Engineer: The target is a Post-SET domain-containing protein from Actinomycetota.

Target sequence: MGAREERLGANEALFREVNEHVAEVAEQFIAGESPMEFSCECGDGACVEKIAMTVDEYEAVRAKATQFAVVPGHEVPDIERVVERHPNYLVIEKQDPDAEEVARETDPRT

Starting minibinder: SEELRRKLRRAIERLERLAEEMGLGDKIRDTIEFFKRLAKENFSERALEVFIDAVRQIIRILEANR

Predicted complex (target, then binder):
Amino acid sequence: MGAREERLGANEALFREVNEHVAEVAEQFIAGESPMEFSCECGDGACVEKIAMTVDEYEAVRAKATQFAVVPGHEVPDIERVVERHPNYLVIEKQDPDAEEVARETDPRT
Amino acid sequence: SEELRRKLRRAIERLERLAEEMGLGDKIRDTIEFFKRLAKENFSERALEVFIDAVRQIIRILEANR
Repeated sequence: MGAREERLGANEALFREVNEHVAEVAEQFIAGESPMEFSCECGDGACVEKIAMTVDEYEAVRAKATQFAVVPGHEVPDIERVVERHPNYLVIEKQDPDAEEVARETDPRT
Repeated sequence: SEELRRKLRRAIERLERLAEEMGLGDKIRDTIEFFKRLAKENFSERALEVFIDAVRQIIRILEANR
């Protein structure tokens, strides 16, 4: 795995982990269809964008260890494919075998 | 920077106090420990802002259910 792919994967895993904690707390206290803000899970360390998603929507993305929610335009087409398109977020899936491995290894849900 | 790390620590302390007041300390312990670990590491200012915003959102969720 190249250094770029490692940095992208590390950032994606970090922001996914942040979102997981937000979702876990939200699930205990608010309805799954209520809108919330989640952090963009792209690999850009400078990205501070937020995505308006419901807890139910975020949970659907998390059902697959190799899928992430990103702001439209923040996908990296040479190593990711867009599997769902929504007005305010995309669901992307890692295509690179090394990136898939990192996503599975860092998945808090195993 | 140190200013943002201090802001993150203060947000975590506020969350911890709020959770204790609501009797939720055990339920969010892992979340608090996670952010405490992040506050001890070197992250970019952009990442620290994301962490602060996340903690503040959690606080808002708890306050709304107080």

Analyst: Every structure, gain, loss and neutral effect here is a computational estimate, not a measurement.

Engineer: The first step makes D30N, T31F and F35Y in the binder's second helix. Asp30 grazes target His21, Thr31 packs and hydrogen-bonds with that histidine, and Phe35 rests on target Val18. What happens?

Analyst: No real change is predicted, so the start remains the working design. Asn30 hydrogen-bonds to target Glu24, and Tyr35 to the Val18 backbone. Phe31 gives up its hydrogen bond but covers target His21, Val22 and Val25, perhaps an even trade.

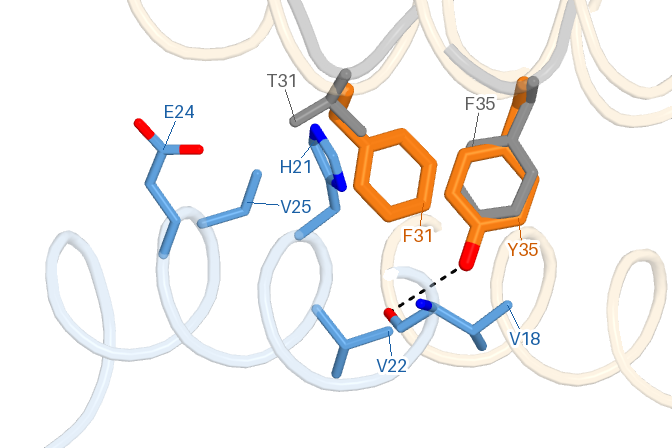
T31F and F35Y near target Val18, His21, Val22 and Val25, with old side chains gray, new ones orange and target residues blue. Throughout, dashed lines are the polar contacts of just the one model drawn; the text counts only contacts that most of the models share.

Engineer: What about I28Q, D30E and A47I? The original residues only brush target Val25, His21 and Phe15, respectively.

Analyst: The prediction stays level, and none is kept. Binder Gln28 hydrogen-bonds to the target's Gln28, while Glu30 and Ile47 make only glancing contact, probably too peripheral to matter much.

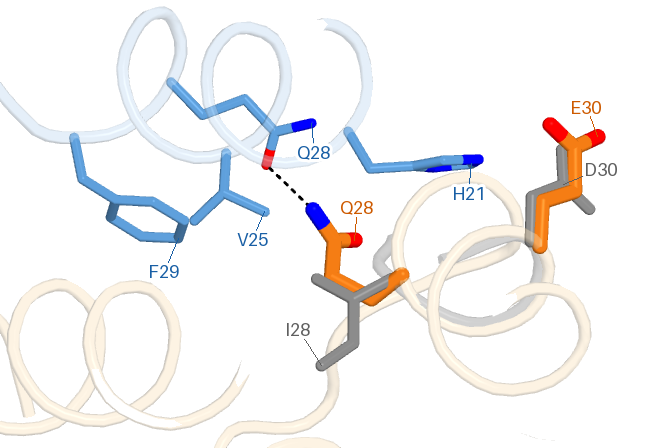
I28Q and D30E beside target His21, Val25 and Gln28.

Engineer: Next come F34I, A47G and L62I. Binder Phe34 lies across target Glu17, Val18 and His21, Ala47 skims target Phe15, and Leu62 meets target Phe29.

Analyst: That brings a large predicted loss. Ile34 holds only His21, while Gly47 and Ile62 keep their predecessors' contacts. Losing the ring's broad coverage is a plausible cause, though glycine may also destabilize the binder's third helix.

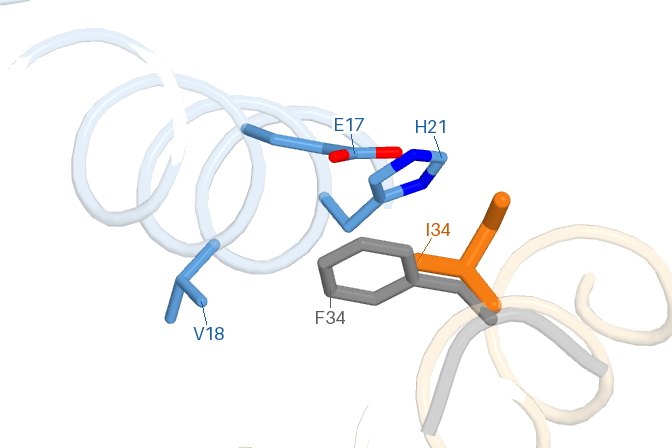
F34I opposite target Glu17, Val18 and His21.

Engineer: And K27T, F43L and A54I? Binder Lys27 hardly reaches target Gln28, the loop residue Phe43 sits on target Leu14, and Ala54 lightly touches target Val18 and Val22.

Analyst: The predicted loss is large. Thr27 stays marginal, and Leu43 has no stable hold on the target. Ile54 presses on Val18, which binder Phe35 no longer packs against. A shortened loop side chain and crowding at position 54 could both contribute.

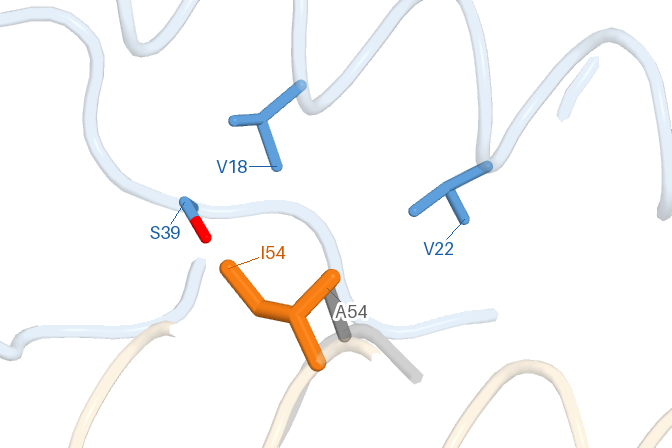
A54I near target Val18, Val22 and Ser39.

Engineer: How do L24F, F35K and A47D fare? Binder Leu24 contacts target Phe29, Phe35 covers target Val18, and Ala47 just reaches target Phe15.

Analyst: Together they give a steep predicted loss. Phe24 still meets Phe29, but Lys35 scarcely touches Val18, and Asp47 skirts target Leu14, Phe15 and Gly45. Placing charges beside this hydrophobic patch may be costly, since they give up water without finding a partner.

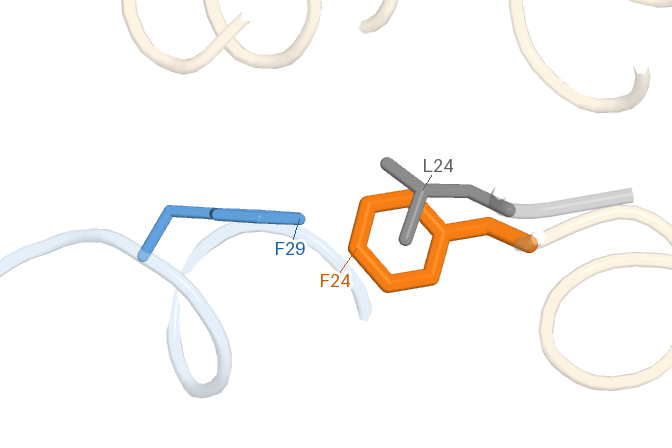
L24F beside target Phe29.

Engineer: Now F51Y, I61L and N65I, in the binder's third helix. Phe51 packs against target Leu14 and Val18, Ile61 against target Ala26 and Phe29, and Asn65 against that same Phe29.

Analyst: The predicted effect is neutral, so the working design stands. Tyr51 and Ile65 keep the same partners, and Leu61 also reaches target Ile30 and Met36. The hydrophobic packing seems preserved, but the wider reach brings no evident benefit.

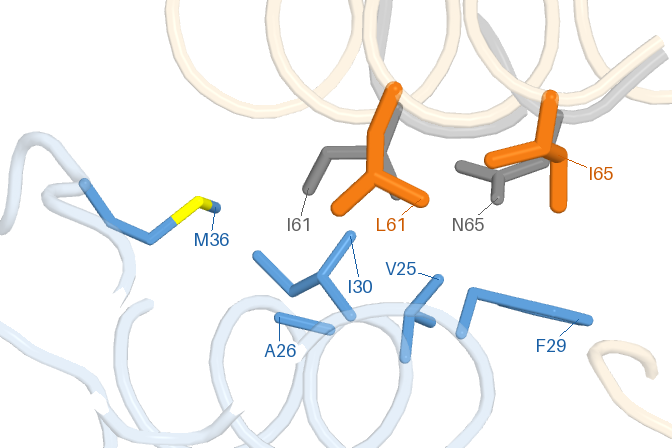
I61L and N65I around target Ala26, Phe29, Ile30 and Met36.

Engineer: What follows from V50I, L62K and N65A? Binder Val50 touches target Phe15 and Val48, while Leu62 and Asn65 both lean on target Phe29.

Analyst: A large loss is predicted. All those contacts survive, and Lys62 adds target Val25, so the contacts alone don't explain it. Lysine's charge may suit this hydrophobic spot poorly, but its effect isn't isolated.

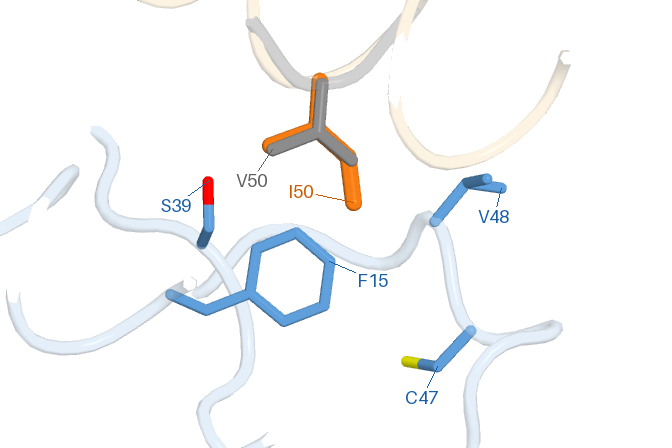
V50I next to target Phe15 and Val48.

Engineer: Take R46N, V50Q and Q57H. Binder Arg46 lies on target Ala46 and Val48, Val50 on target Phe15 and Val48, and Gln57 packs on target Glu37 and hydrogen-bonds to its backbone.

Analyst: They come out about even in the prediction and are set aside. Asn46 keeps only Val48, Gln50 adds a hydrogen bond to target Lys50, and His57 exchanges the backbone bond for contact with target Met36. The additions may offset what is given up.

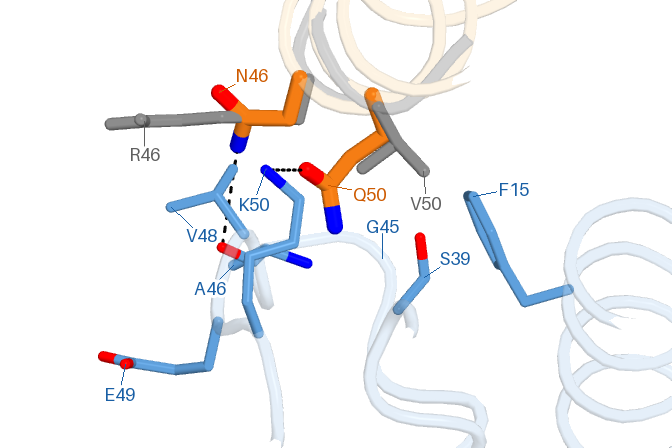
V50Q and R46N near target Phe15, Ala46, Val48 and Lys50.

Engineer: And F43I, Q57N and L62R? Binder Phe43 rests on target Leu14, Gln57 bonds to the backbone of target Glu37, and Leu62 contacts target Phe29.

Analyst: The result is a heavy predicted loss. The binder can't be placed reliably, so the new contacts are unknown. Removing a ring, shortening a hydrogen-bonding side chain and adding charge beside Phe29 might weaken several footholds at once.

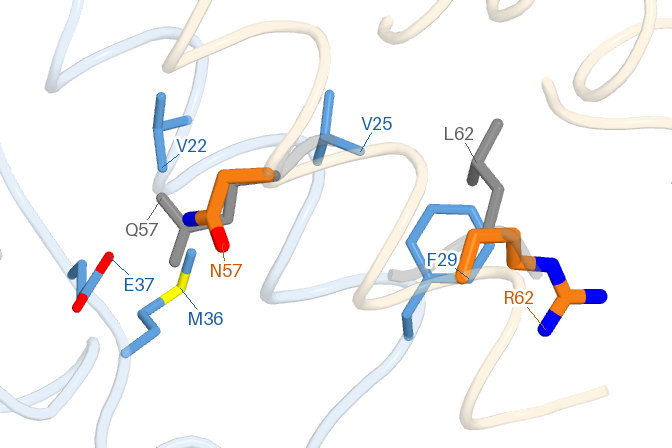
Q57N and L62R with target Phe29, Met36 and Glu37.

Engineer: What of D30R, F43Y and R46E? Binder Asp30 grazes target His21, Phe43 covers target Leu14, and Arg46 meets target Ala46 and Val48.

Analyst: This step yields a predicted gain, and all three enter the working design. Arg30 forms a salt bridge with target Glu24, Tyr43 keeps a ring on Leu14, and Glu46 retains Ala46 and Val48. Replacing an acid with a base near Glu24 plausibly helps, though no substitution can be credited alone.

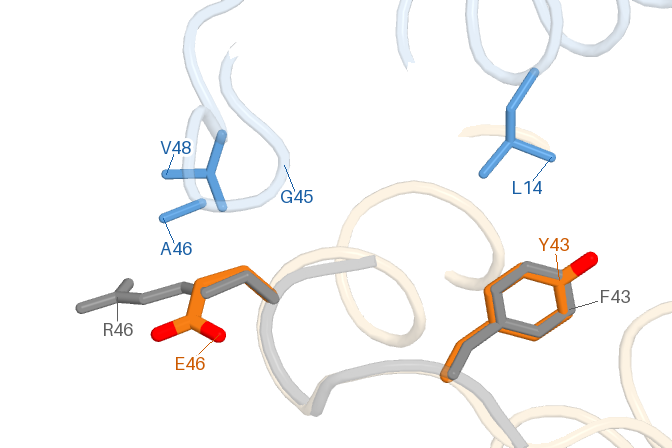
R46E and F43Y beside target Leu14, Ala46 and Val48.

Engineer: From there, consider F35Y, E46R and A47S. Binder Phe35 sits on target Val18, Glu46 on target Ala46 and Val48, and Ala47 brushes target Phe15 and Gly45.

Analyst: That is a predicted loss. Tyr35 hydrogen-bonds to the Val18 backbone, Arg46 adds a bond to the backbone of target Ala46, and Ser47 barely meets Phe15. The new bonds may not repay the cost of stripping water from polar groups.

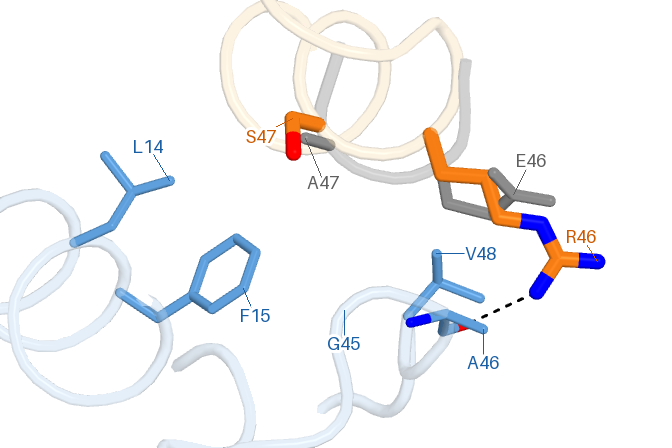
E46R and A47S near target Phe15, Ala46 and Val48.

Engineer: How about K27D, F35I and E46F? Binder Lys27 now packs against target Gln28, Phe35 against target Val18, and Glu46 against target Ala46 and Val48.

Analyst: Predicted binding hardly moves, and the working design stays. Asp27 has a backbone hydrogen bond with Gln28, Phe46 keeps the same partners, and Ile35 has no lasting target contact. This suggests that packing from position 35 is dispensable, at least in this combination.

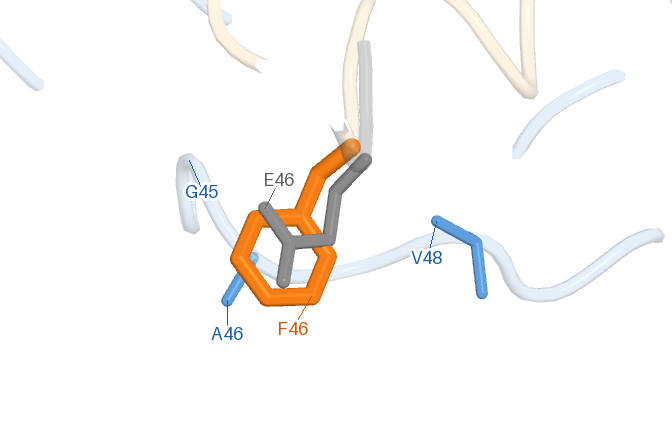
E46F against target Gly45, Ala46 and Val48.

Engineer: Next are R30Q, F34Y and L62K. Binder Arg30 pairs with target Glu24, Phe34 spans target Glu17, Val18 and His21, and Leu62 touches target Phe29.

Analyst: The set suffers a large predicted loss. Gln30 loses the salt bridge, though binder Lys27 forms one with Glu24. Tyr34 and Lys62 keep their partners, but binder Leu24 comes off Phe29. Lysine at 62 is again a suspect, as is the added hydroxyl at 34.

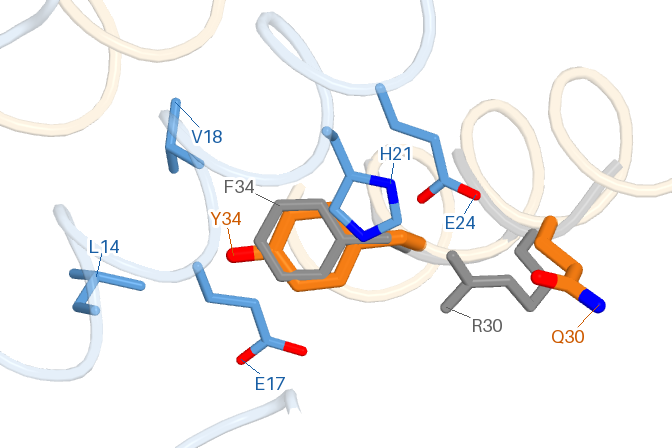
F34Y and R30Q facing target Glu17, Val18, His21 and Glu24.

Engineer: What do A47Q, I58M and I61F do? Binder Ala47 skims target Phe15 and Gly45, Ile58 packs on target Val22 and Val25, and Ile61 on target Ala26 and Phe29.

Analyst: They produce a predicted gain and join the working design. Gln47 lightly touches target Asn11, Leu14 and Gly45, Met58 keeps both valines, and Phe61 extends to target Ile30 and Met36. Leucine at 61 reached those too in a neutral step, so reach alone seems insufficient. The broader ring or flexible methionine may fit more snugly.

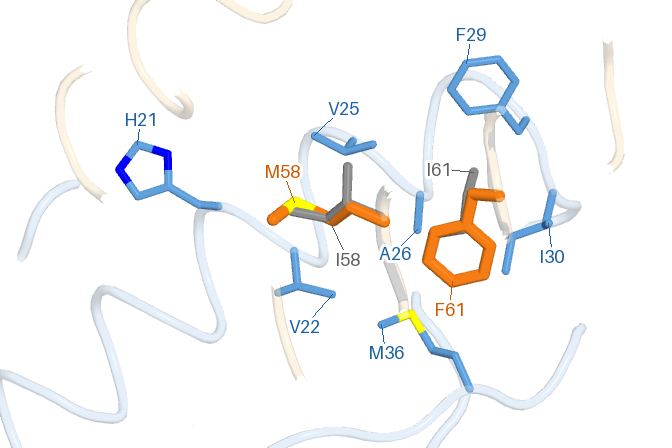
I61F and I58M among target Val22, Val25, Ala26, Phe29, Ile30 and Met36.

Engineer: And F34R, M58L and L62W? Binder Phe34 covers target Glu17, Val18 and His21, Met58 lies on target Val22 and Val25, and Leu62 on target Phe29.

Analyst: A severe loss is predicted, with no dependable binding arrangement to inspect. Arginine may be a poor replacement for the ring over Val18, and tryptophan may be too bulky beside Phe29, but those are only inferences.

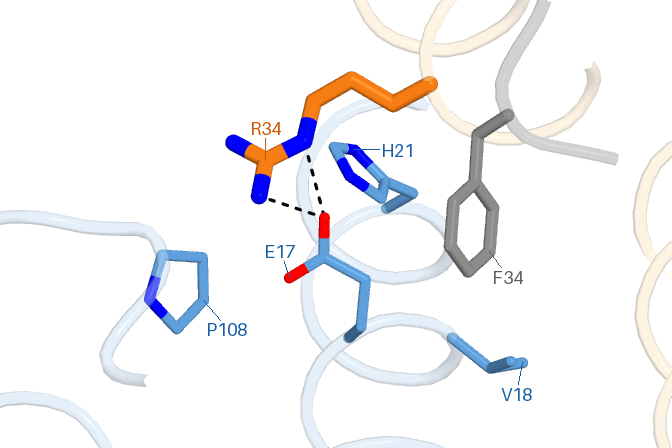
F34R near target Glu17, Val18 and His21.

Engineer: What about E46D, Q47L and A54K? Binder Glu46 contacts target Ala46 and Val48, Gln47 brushes target Asn11, Leu14 and Gly45, and Ala54 just touches target Val18 and Val22.

Analyst: Here the predicted loss is large. Asp46 keeps only Val48, and Leu47 packs on target Phe15. Lys54 lies against both Val18 and Val22 and hydrogen-bonds to the backbone of target Glu37. Meanwhile, binder Phe35, Asp53 and Gln57 lose their packing on target Val18, Lys50 and Glu37, respectively. Like isoleucine earlier, lysine at 54 may wedge the surfaces apart.

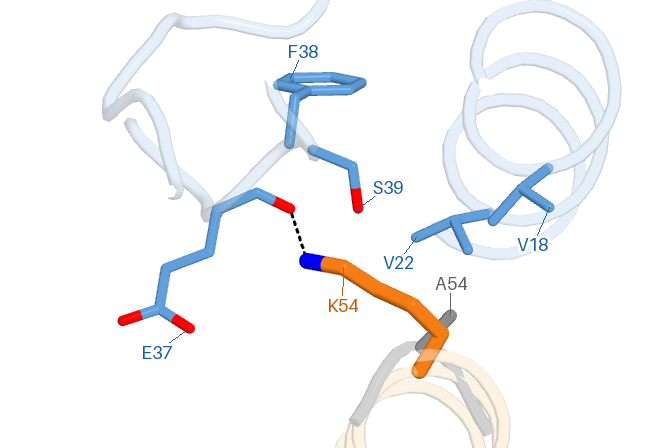
A54K amid target Val18, Val22 and Glu37.

Engineer: Which design comes out best overall?

Analyst: The one carrying D30R, F43Y, R46E, A47Q, I58M and I61F, a predicted gain over the start with a confidently modelled interface.

Its sequence: SEELRRKLRRAIERLERLAEEMGLGDKIRRTIEFFKRLAKENYSEEQLEVFIDAVRQMIRFLEANR

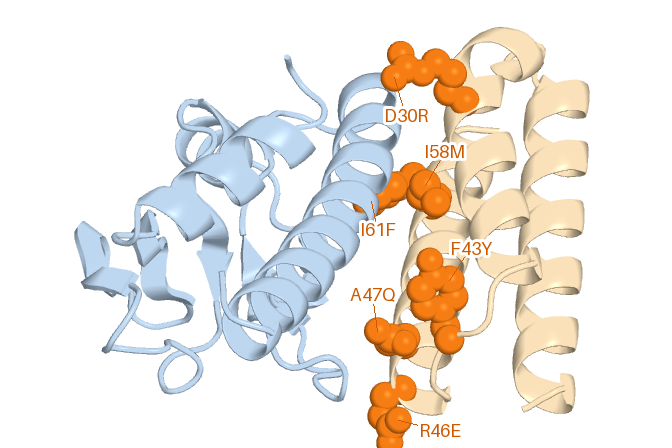
The whole final complex, with the target pale blue, the binder pale orange and side chains that differ from the start as orange spheres.

Engineer: What does this target want from a binder?

Analyst: The predictions favor hydrophobic coverage of the target helix from Leu14 to Phe29. On the binder, that means aromatic rings at 43 and 51 over target Leu14, and phenylalanine at 34 across target Glu17, Val18 and His21. Further along, Met58 covers target Val22 and Val25, while Leu24, Phe61 and Leu62 gather around target Phe29.

Polar contacts border this strip: binder Thr31 with target His21, Asp53 with target Lys50, and Gln57 with the backbone of target Glu37. Binder Arg30 may help near target Glu24, although that salt bridge isn't among the final model's main contacts. Position 46 appears more tolerant.

The predictions argue against enlarging binder Ala54, replacing Phe34 or Leu62, removing the ring at 43, or putting charge at 35 and 47 beside the hydrophobic patch. Because substitutions always come in groups, these remain inferred preferences, and extra contacts alone do not ensure a predicted gain.